# Fitting a minibinder to the exposed rings of a BON domain protein

The target, a BON domain-containing protein from Alteromonadales, presents tryptophan, phenylalanine and leucine side chains alongside arginines and backbone polar groups. A binder has to cover the greasy surfaces without leaving charges or hydrogen-bonding groups stranded between them. All structures and outcomes here are computed predictions, and none comes from an assay.

Target sequence: MEKYMKTDSQLRDDVLSELRWRPNIDAAHIGVTAKDGVITLTGQVAHFTQRSAAVSAAESVLGVSAIANEIEVEILGLHKRNDSDIAAAAANALLWSFEVPHDKITVIVKQGKVTLDGSVDWQYQKNAAERSVENLMGVTGVTNAITIKPSVKWVDIKSKIEDAFKRNADIEPRRITVRTNHDAVTLSGSVASVGERTQALRATWAAPGVRSVINNLTIVP

Starting binder, a 67-residue minibinder: MKEFLEELLKEPEWTVEDIRIFMKVSVQEYGDDPKLQRILEEGKNLPLEEAEKRLRDWGKEKLKEEQ

Predicted starting complex, target first:
Amino acid sequence: MEKYMKTDSQLRDDVLSELRWRPNIDAAHIGVTAKDGVITLTGQVAHFTQRSAAVSAAESVLGVSAIANEIEVEILGLHKRNDSDIAAAAANALLWSFEVPHDKITVIVKQGKVTLDGSVDWQYQKNAAERSVENLMGVTGVTNAITIKPSVKWVDIKSKIEDAFKRNADIEPRRITVRTNHDAVTLSGSVASVGERTQALRATWAAPGVRSVINNLTIVP
Amino acid sequence: MKEFLEELLKEPEWTVEDIRIFMKVSVQEYGDDPKLQRILEEGKNLPLEEAEKRLRDWGKEKLKEEQ
């Protein structure tokens, strides 16, 4: 006969055991019912990432065909925020994340649910944007609708910096050498003043994808 | 980078881009500073103007110590 056939009671118990096993889930207030391979999760968790983790845990159990997720996220009144405040906090969080091109991402908040929309060059940027907002006070859920549209690789970073220098009347680009290695930039050569150096560094740090800069510029009036 | 941060601090107002640049440079140069780490973590929940003020205050204190 079938080796892995489970009764509803066995399936329920297996799901409960998995929930209790996972260290990132507080299963104390999670209820489980099972019928014909369908798991219904009920109860409360303190954070929406625990709700997602509970679904993932239940999905991993052999014999689960479908999950009805009725877990509610119970945010304490001291941590509630209106949507306008959540939107401002989310925009700030994206600004604070170095890995995220915040100007390419739109934040939409409705009833504590944050939707991230827009496009980024790489998967890690999409992931970083989600991580930046998921733990903010008042957030009841995150929908990550960011698409990945690779533009140009590391060569594009160098070209964008060089173009930015050309657009700036305070920078003489012919005296500056830009070298890139992945997300690191090295500036070499000379500038005429502290002001020119500041403008060159500002333009370099502003370029998308730059995570470190080595400044080898000398001031030669 | 110390001189670059000093030049940015002389600017009376920062654009959003300036705030990001200051943060990036500060992490590159002083990422292990526990005061900076706290400002970055707490700043996620602050209005942008308050977050900028904390960064500026930290930068002035940090660069003064490094002189």

In the starting model, binder helices 1 and 2 lie against the target helix bearing Arg202 and Trp205. Helix 2 also reaches the target's Leu95, Trp96 and Phe98, and helices 3 and 4 gather around Trp96. Each variant is built on and compared with the reference, the best design so far.

## 1. What does F4H + E11D do in helix 1 and the following loop?

Result: The predicted effect is strongly negative. In the reference, binder Phe4 rests on the target's Thr198, Leu201, Arg202 and Trp205, while Glu11 forms a salt bridge with Arg202. The variant cannot be placed with confidence. Histidine is more polar and aspartate has less reach, so either substitution could be responsible.

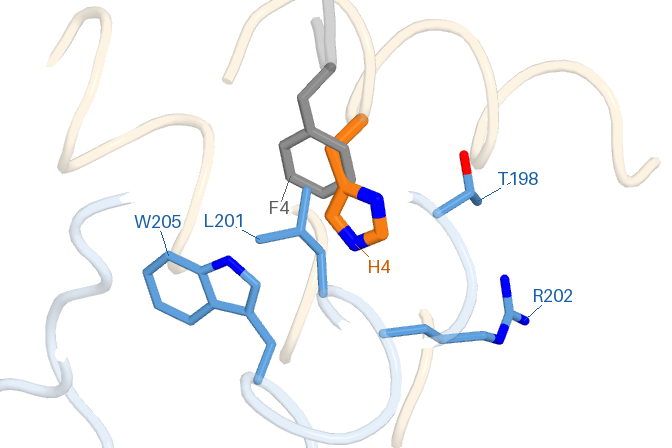
F4H near target Thr198, Leu201, Arg202 and Trp205, with the old side chain gray, the new one orange and the target's residues blue. These views use one predicted model apiece and draw its polar contacts as dashes; the discussion ignores those that don't recur across predictions.

## 2. How does L46V + A51E fare in helix 4 and the preceding loop?

Result: It comes out behind in the prediction. Binder Leu46 has a backbone hydrogen bond to target Asn92, which Val46 only grazes. Glu51 lies against target Trp96 as Ala51 does, and binder Leu48 replaces Leu40 on that ring. The lost bond or a carboxylate beside the indole may explain the setback.

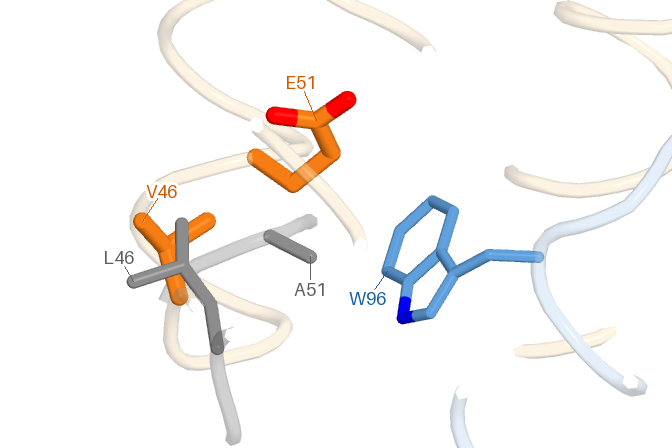
A51E and L46V, shown with target Trp96.

## 3. What happens with A51G in helix 4?

Result: The predicted effect is positive, and this variant becomes the reference. Without alanine's methyl group, binder position 51 hardly meets target Trp96. Binder Leu48 again replaces Leu40 against the ring, and the Lys44 backbone gains a hydrogen bond to target Asn92. The extra room may let the neighbors settle better, though the leucine exchange cannot be the whole reason, since variant 2 shares it.

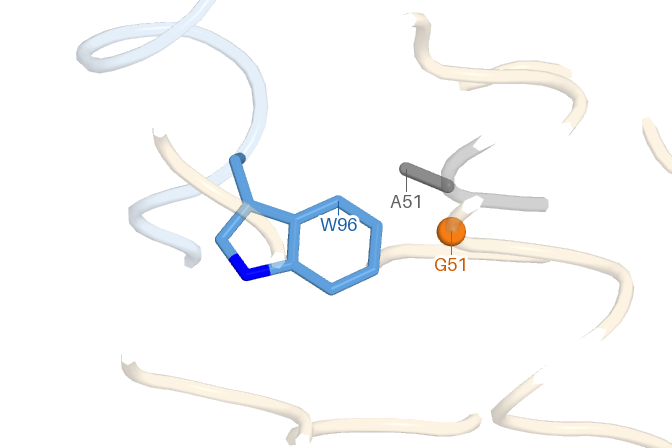
A51G beside target Trp96.

## 4. What follows from K24E + E52Q in helices 2 and 4?

Result: The variant falls far behind in the prediction, with no reliable binding arrangement. Binder Lys24 normally lies against target Phe98 and Trp205 and hydrogen-bonds to the Trp205 backbone, whereas Glu52 only brushes target Trp96. Glutamate cannot donate that bond, which makes K24E the likelier cause, although the pair is not separated.

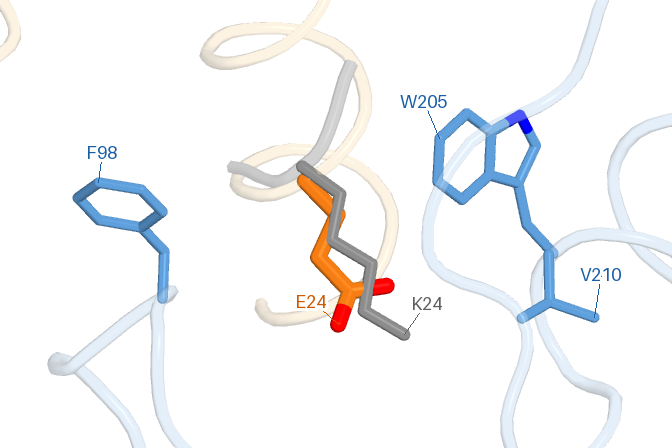
K24E with target Phe98, Trp205 and Val210.

## 5. How do the loop substitutions P12E + P47Y perform?

Result: Their predicted effect is strongly negative, and the model finds no dependable placement. Neither binder proline touches the target consistently, so contacts do not explain this. Proline restricts the backbone, and one or both may help position the adjoining helices.

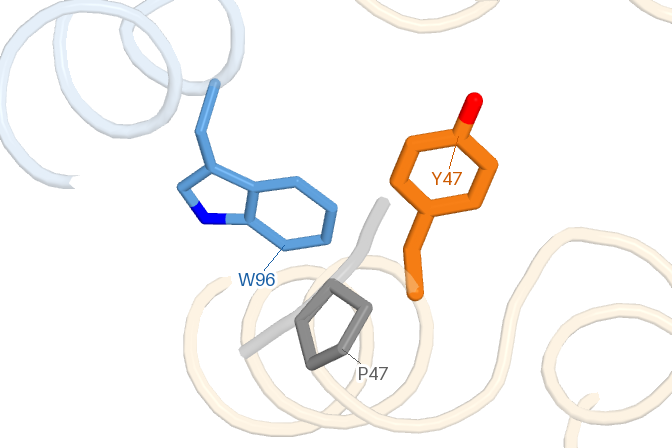
P47Y near target Trp96, with the variant laid onto the earlier design's pose.

## 6. What does D18N + I19Y do to helix 2?

Result: This pair comes out far behind in the prediction. Binder Asp18 forms a salt bridge with target Arg202, and Ile19 sits at the edge of target Trp96. Asparagine removes the charge, while tyrosine adds bulk. Either could account for the variant's lack of a well-defined position on the target.

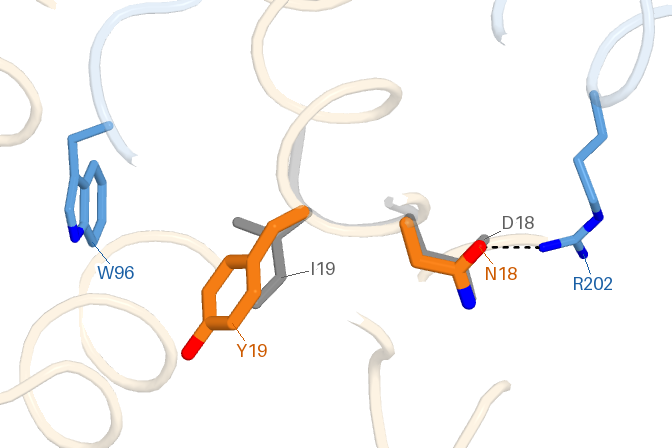
D18N and I19Y with target Trp96 and Arg202.

## 7. How does helix 2 respond to M23Q + Q28F?

Result: The variant comes out ahead in the prediction, and both substitutions are carried forward. Binder Gln23 keeps methionine's packing on target Trp96 and Phe98 and adds a hydrogen bond to the Trp96 backbone. Phe28 keeps glutamine's contact with target Trp205 and Ser212 but gives up a bond to the Val213 backbone. An amide beside free backbone and a ring beside tryptophan are both plausible gains.

Elsewhere, binder Ile19 meets target Trp96, Lys24 bonds to the target's Val210 backbone, and Lys44 trades its Asn92 bond for packing on target Ser132.

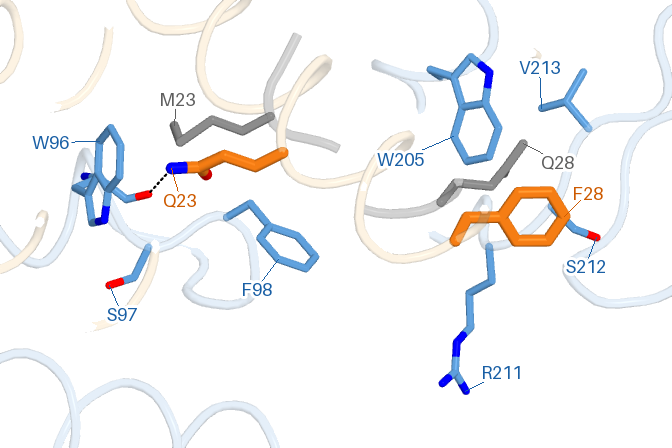
Q28F and M23Q among target Trp96, Phe98, Trp205, Ser212 and Val213.

## 8. What comes of R20N + F28M, both in helix 2?

Result: The predicted effect is negative and large, leaving the binder's position uncertain. Binder Arg20 packs on target Phe98 and hydrogen-bonds to the backbone of Leu94, Leu95, Ser97, Phe98 and Val100. Asparagine is probably too short to serve this network. F28M also removes the ring beside target Trp205 and Ser212, so the loss cannot be assigned to one position.

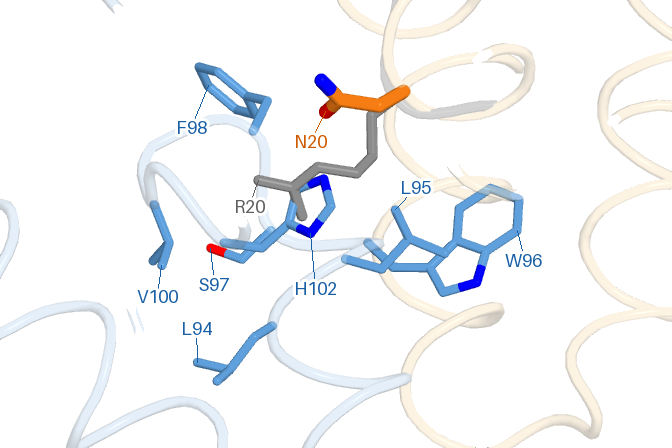
R20N with the target stretch from Leu94 to Phe98, plus Val100 and His102.

## 9. How does L8Q + L55R play out in helices 1 and 4?

Result: It lands far behind in the prediction and has no trustworthy placement. Binder Leu8 only skims target Arg202, as Leu55 does target Trp96. Such light contacts explain little. Polar replacements may instead disturb the binder's own hydrophobic packing.

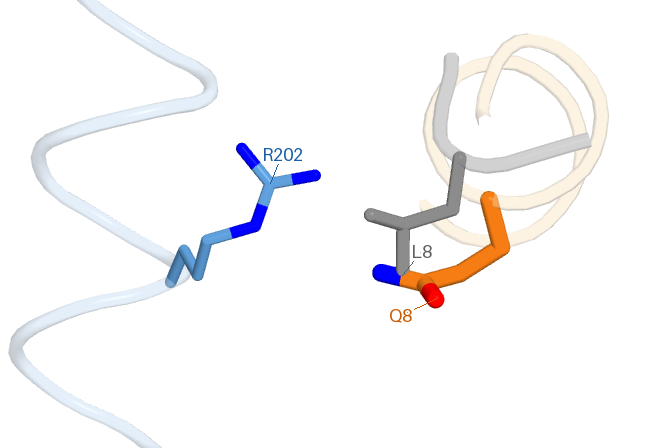
L8Q near target Arg202, with the variant laid onto the earlier design's pose.

## 10. What is the effect of V25Y in helix 2?

Result: The predicted effect is strongly negative. Binder Val25 packs against target Trp205, but with Tyr25 no convincing complex emerges. As this is the only substitution, it suggests that the space beside the indole cannot hold a large ring.

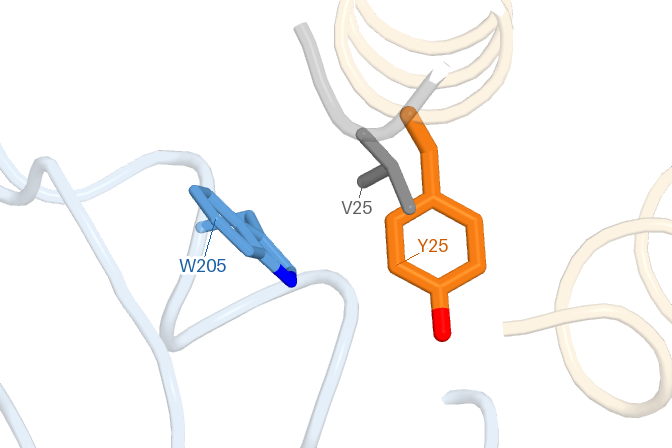
V25Y next to target Trp205.

## 11. What happens with E7D + K44Q in helices 1 and 3?

Result: In the prediction, the variant comes out far behind, without a settled position on the target. Binder Glu7 normally leans on target Val194, and Lys44 on target Trp96 and Ser132. Both replacements are shorter and glutamine is uncharged, so lost reach or lost charge may matter.

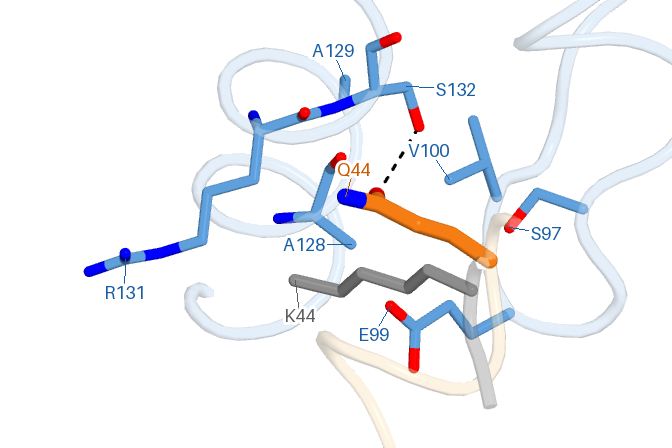
K44Q near target Ser97, Glu99, Arg131 and Ser132.

## 12. How does V25A + R38E fare in helices 2 and 3?

Result: Its predicted effect is positive, making it the new reference. Binder Ala25 still packs on target Trp205, while position 38 has no lasting target contact as either arginine or glutamate. Binder Leu8 gains packing on target Arg202. Lost are the Met1 contact with target Leu201, the Glu11 salt bridge to Arg202 and the Lys24 bond to Val210.

A smaller residue at 25 may seat the helix better, consistent with the tyrosine result, but the charge reversal at 38 could also contribute.

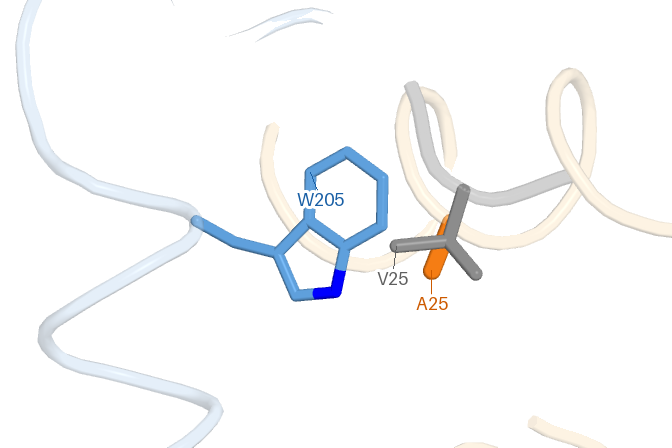
V25A next to target Trp205.

## 13. What does K44M + E52R do in helices 3 and 4?

Result: The pair comes out far behind in the prediction. Binder Met44 keeps lysine's packing on target Trp96 and Ser132, and Arg52 remains as peripheral to Trp96 as glutamate. Binder Leu48 gains a backbone bond to target Asn92 but leaves Leu95. These small shifts hardly explain the drop. Variant 11 also removes the charge at 44, but both variants carry another substitution.

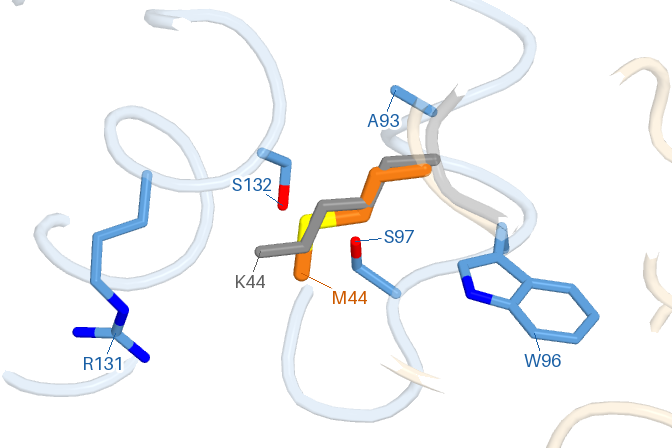
K44M with target Ala93, Trp96, Ser97, Arg131 and Ser132.

## 14. What follows from Q23M + L40Y in helices 2 and 3?

Result: A large negative effect is predicted. Binder Met23 packs on target Trp96 but loses glutamine's bond to its backbone and the contact with Phe98. Tyr40 covers both target rings, in place of the backbone bond from Leu40 to Trp96.

Binder Arg20 loses its bonds to target Ser97 and Phe98, and Ile19 leaves Trp96. New contacts from binder Glu11, Arg20 and Gly43 to target Arg202, Leu95 and Trp96, respectively, apparently do not compensate for the disturbed hydrogen bonding.

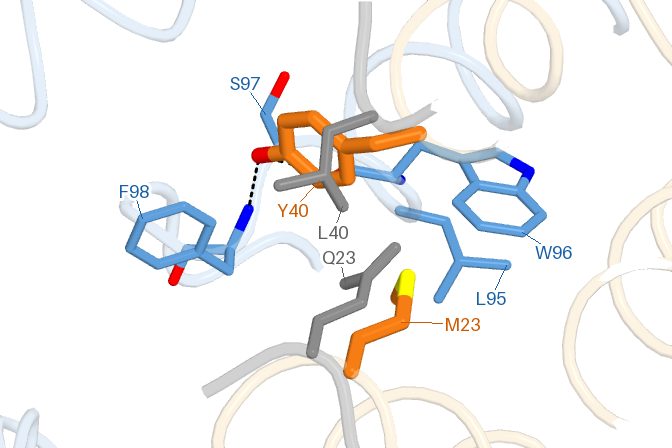
L40Y and Q23M with target Leu95, Trp96, Ser97 and Phe98.

## 15. How does helix 3 respond to I39V + N45L?

Result: The variant trails far behind in the prediction. Binder position 39 scarcely touches target Trp96 before or after. Asn45 brushes target Asn135, Leu136 and Met137, whereas Leu45 packs on Leu136. The binder's Glu11 salt bridge to target Arg202 returns, and its Leu48 leaves target Leu95. The contacts offer no clear reason for so large a loss.

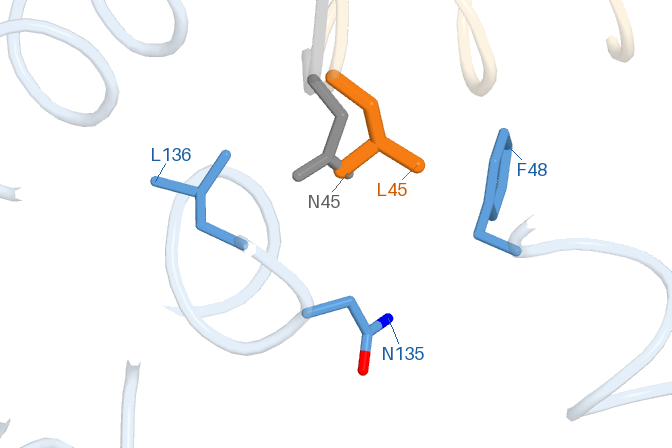
N45L with target Phe48, Asn135 and Leu136, with the old binder laid onto the new pose.

## 16. What comes of A25G + L40Q in helices 2 and 3?

Result: The predicted effect is negative. Binder Gly25 loses most of alanine's contact with target Trp205. Gln40 preserves the backbone bond to target Trp96, and binder Glu11 regains target Arg202. Glycine may leave a gap or loosen the helix, though replacing a hydrophobic leucine could be costly too.

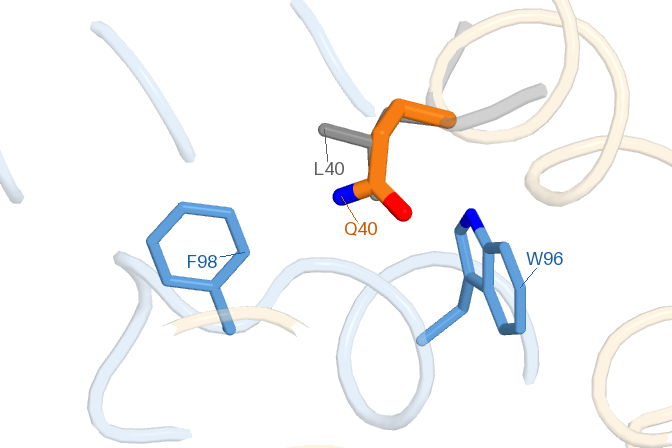
L40Q near target Trp96 and Phe98.

## 17. What is the effect of Q23M alone in helix 2?

Result: It comes out far behind in the prediction. Binder Met23 packs on target Trp96 and Phe98 but cannot donate glutamine's hydrogen bond to the Trp96 backbone. Binder Leu8 and Val16 lose contact with target Arg202 and Leu95, respectively, while the Glu11 salt bridge returns. This isolates position 23 and suggests that its amide matters more than added nonpolar contact. Q23M could therefore suffice to explain variant 14.

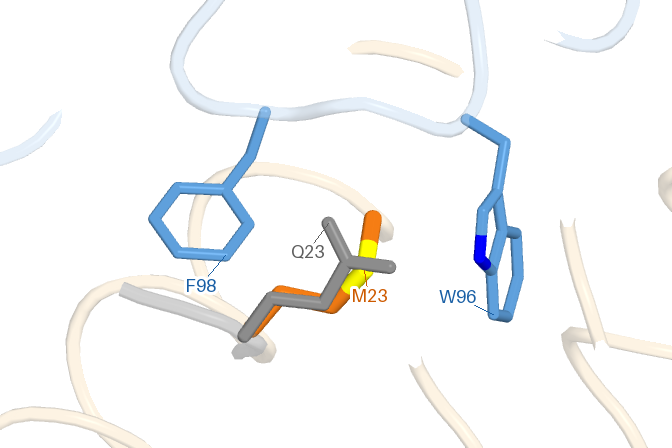
Q23M with target Trp96 and Phe98.

## Which design is best overall?

Variant 12, carrying M23Q + V25A + Q28F + R38E + A51G, comes out far ahead of the starting design in the prediction, with a confidently modelled interface.

Final sequence: MKEFLEELLKEPEWTVEDIRIFQKASVFEYGDDPKLQEILEEGKNLPLEEGEKRLRDWGKEKLKEEQ

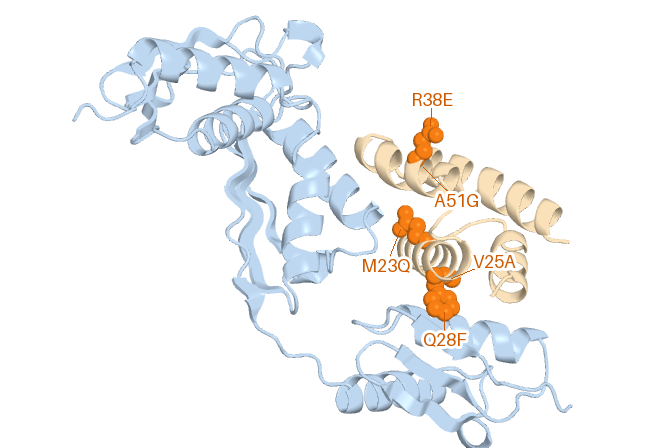
The whole final complex, with the target pale blue, the binder pale orange and side chains that differ from the start as orange spheres.

## What does this target want from a binder?

Around target Leu94 to Val100, the predictions favor side chains that donate hydrogen bonds to the backbone: binder Arg20 and, with the most direct support, Gln23. Binder Ile19, Lys44, Leu48 and Leu55 pack around target Trp96, Val27 meets Phe98, and glycine is preferred to alanine at 51.

At target Trp205, the favored arrangement combines binder Phe4, Ile21 and Phe28, a small Ala25, and Lys24 reaching across to Phe98. Binder Asp18 and Glu3 pair with target Arg202 and Arg197, respectively. The Glu11 salt bridge appears dispensable, since the best design lacks it.

The predictions argue most directly against methionine at binder position 23 and tyrosine at 25. Paired substitutions, whose evidence is less certain, also caution against shortening Arg20, removing the charges at 18, 24 or 44, replacing the loop prolines, or making Leu8 and Leu55 polar.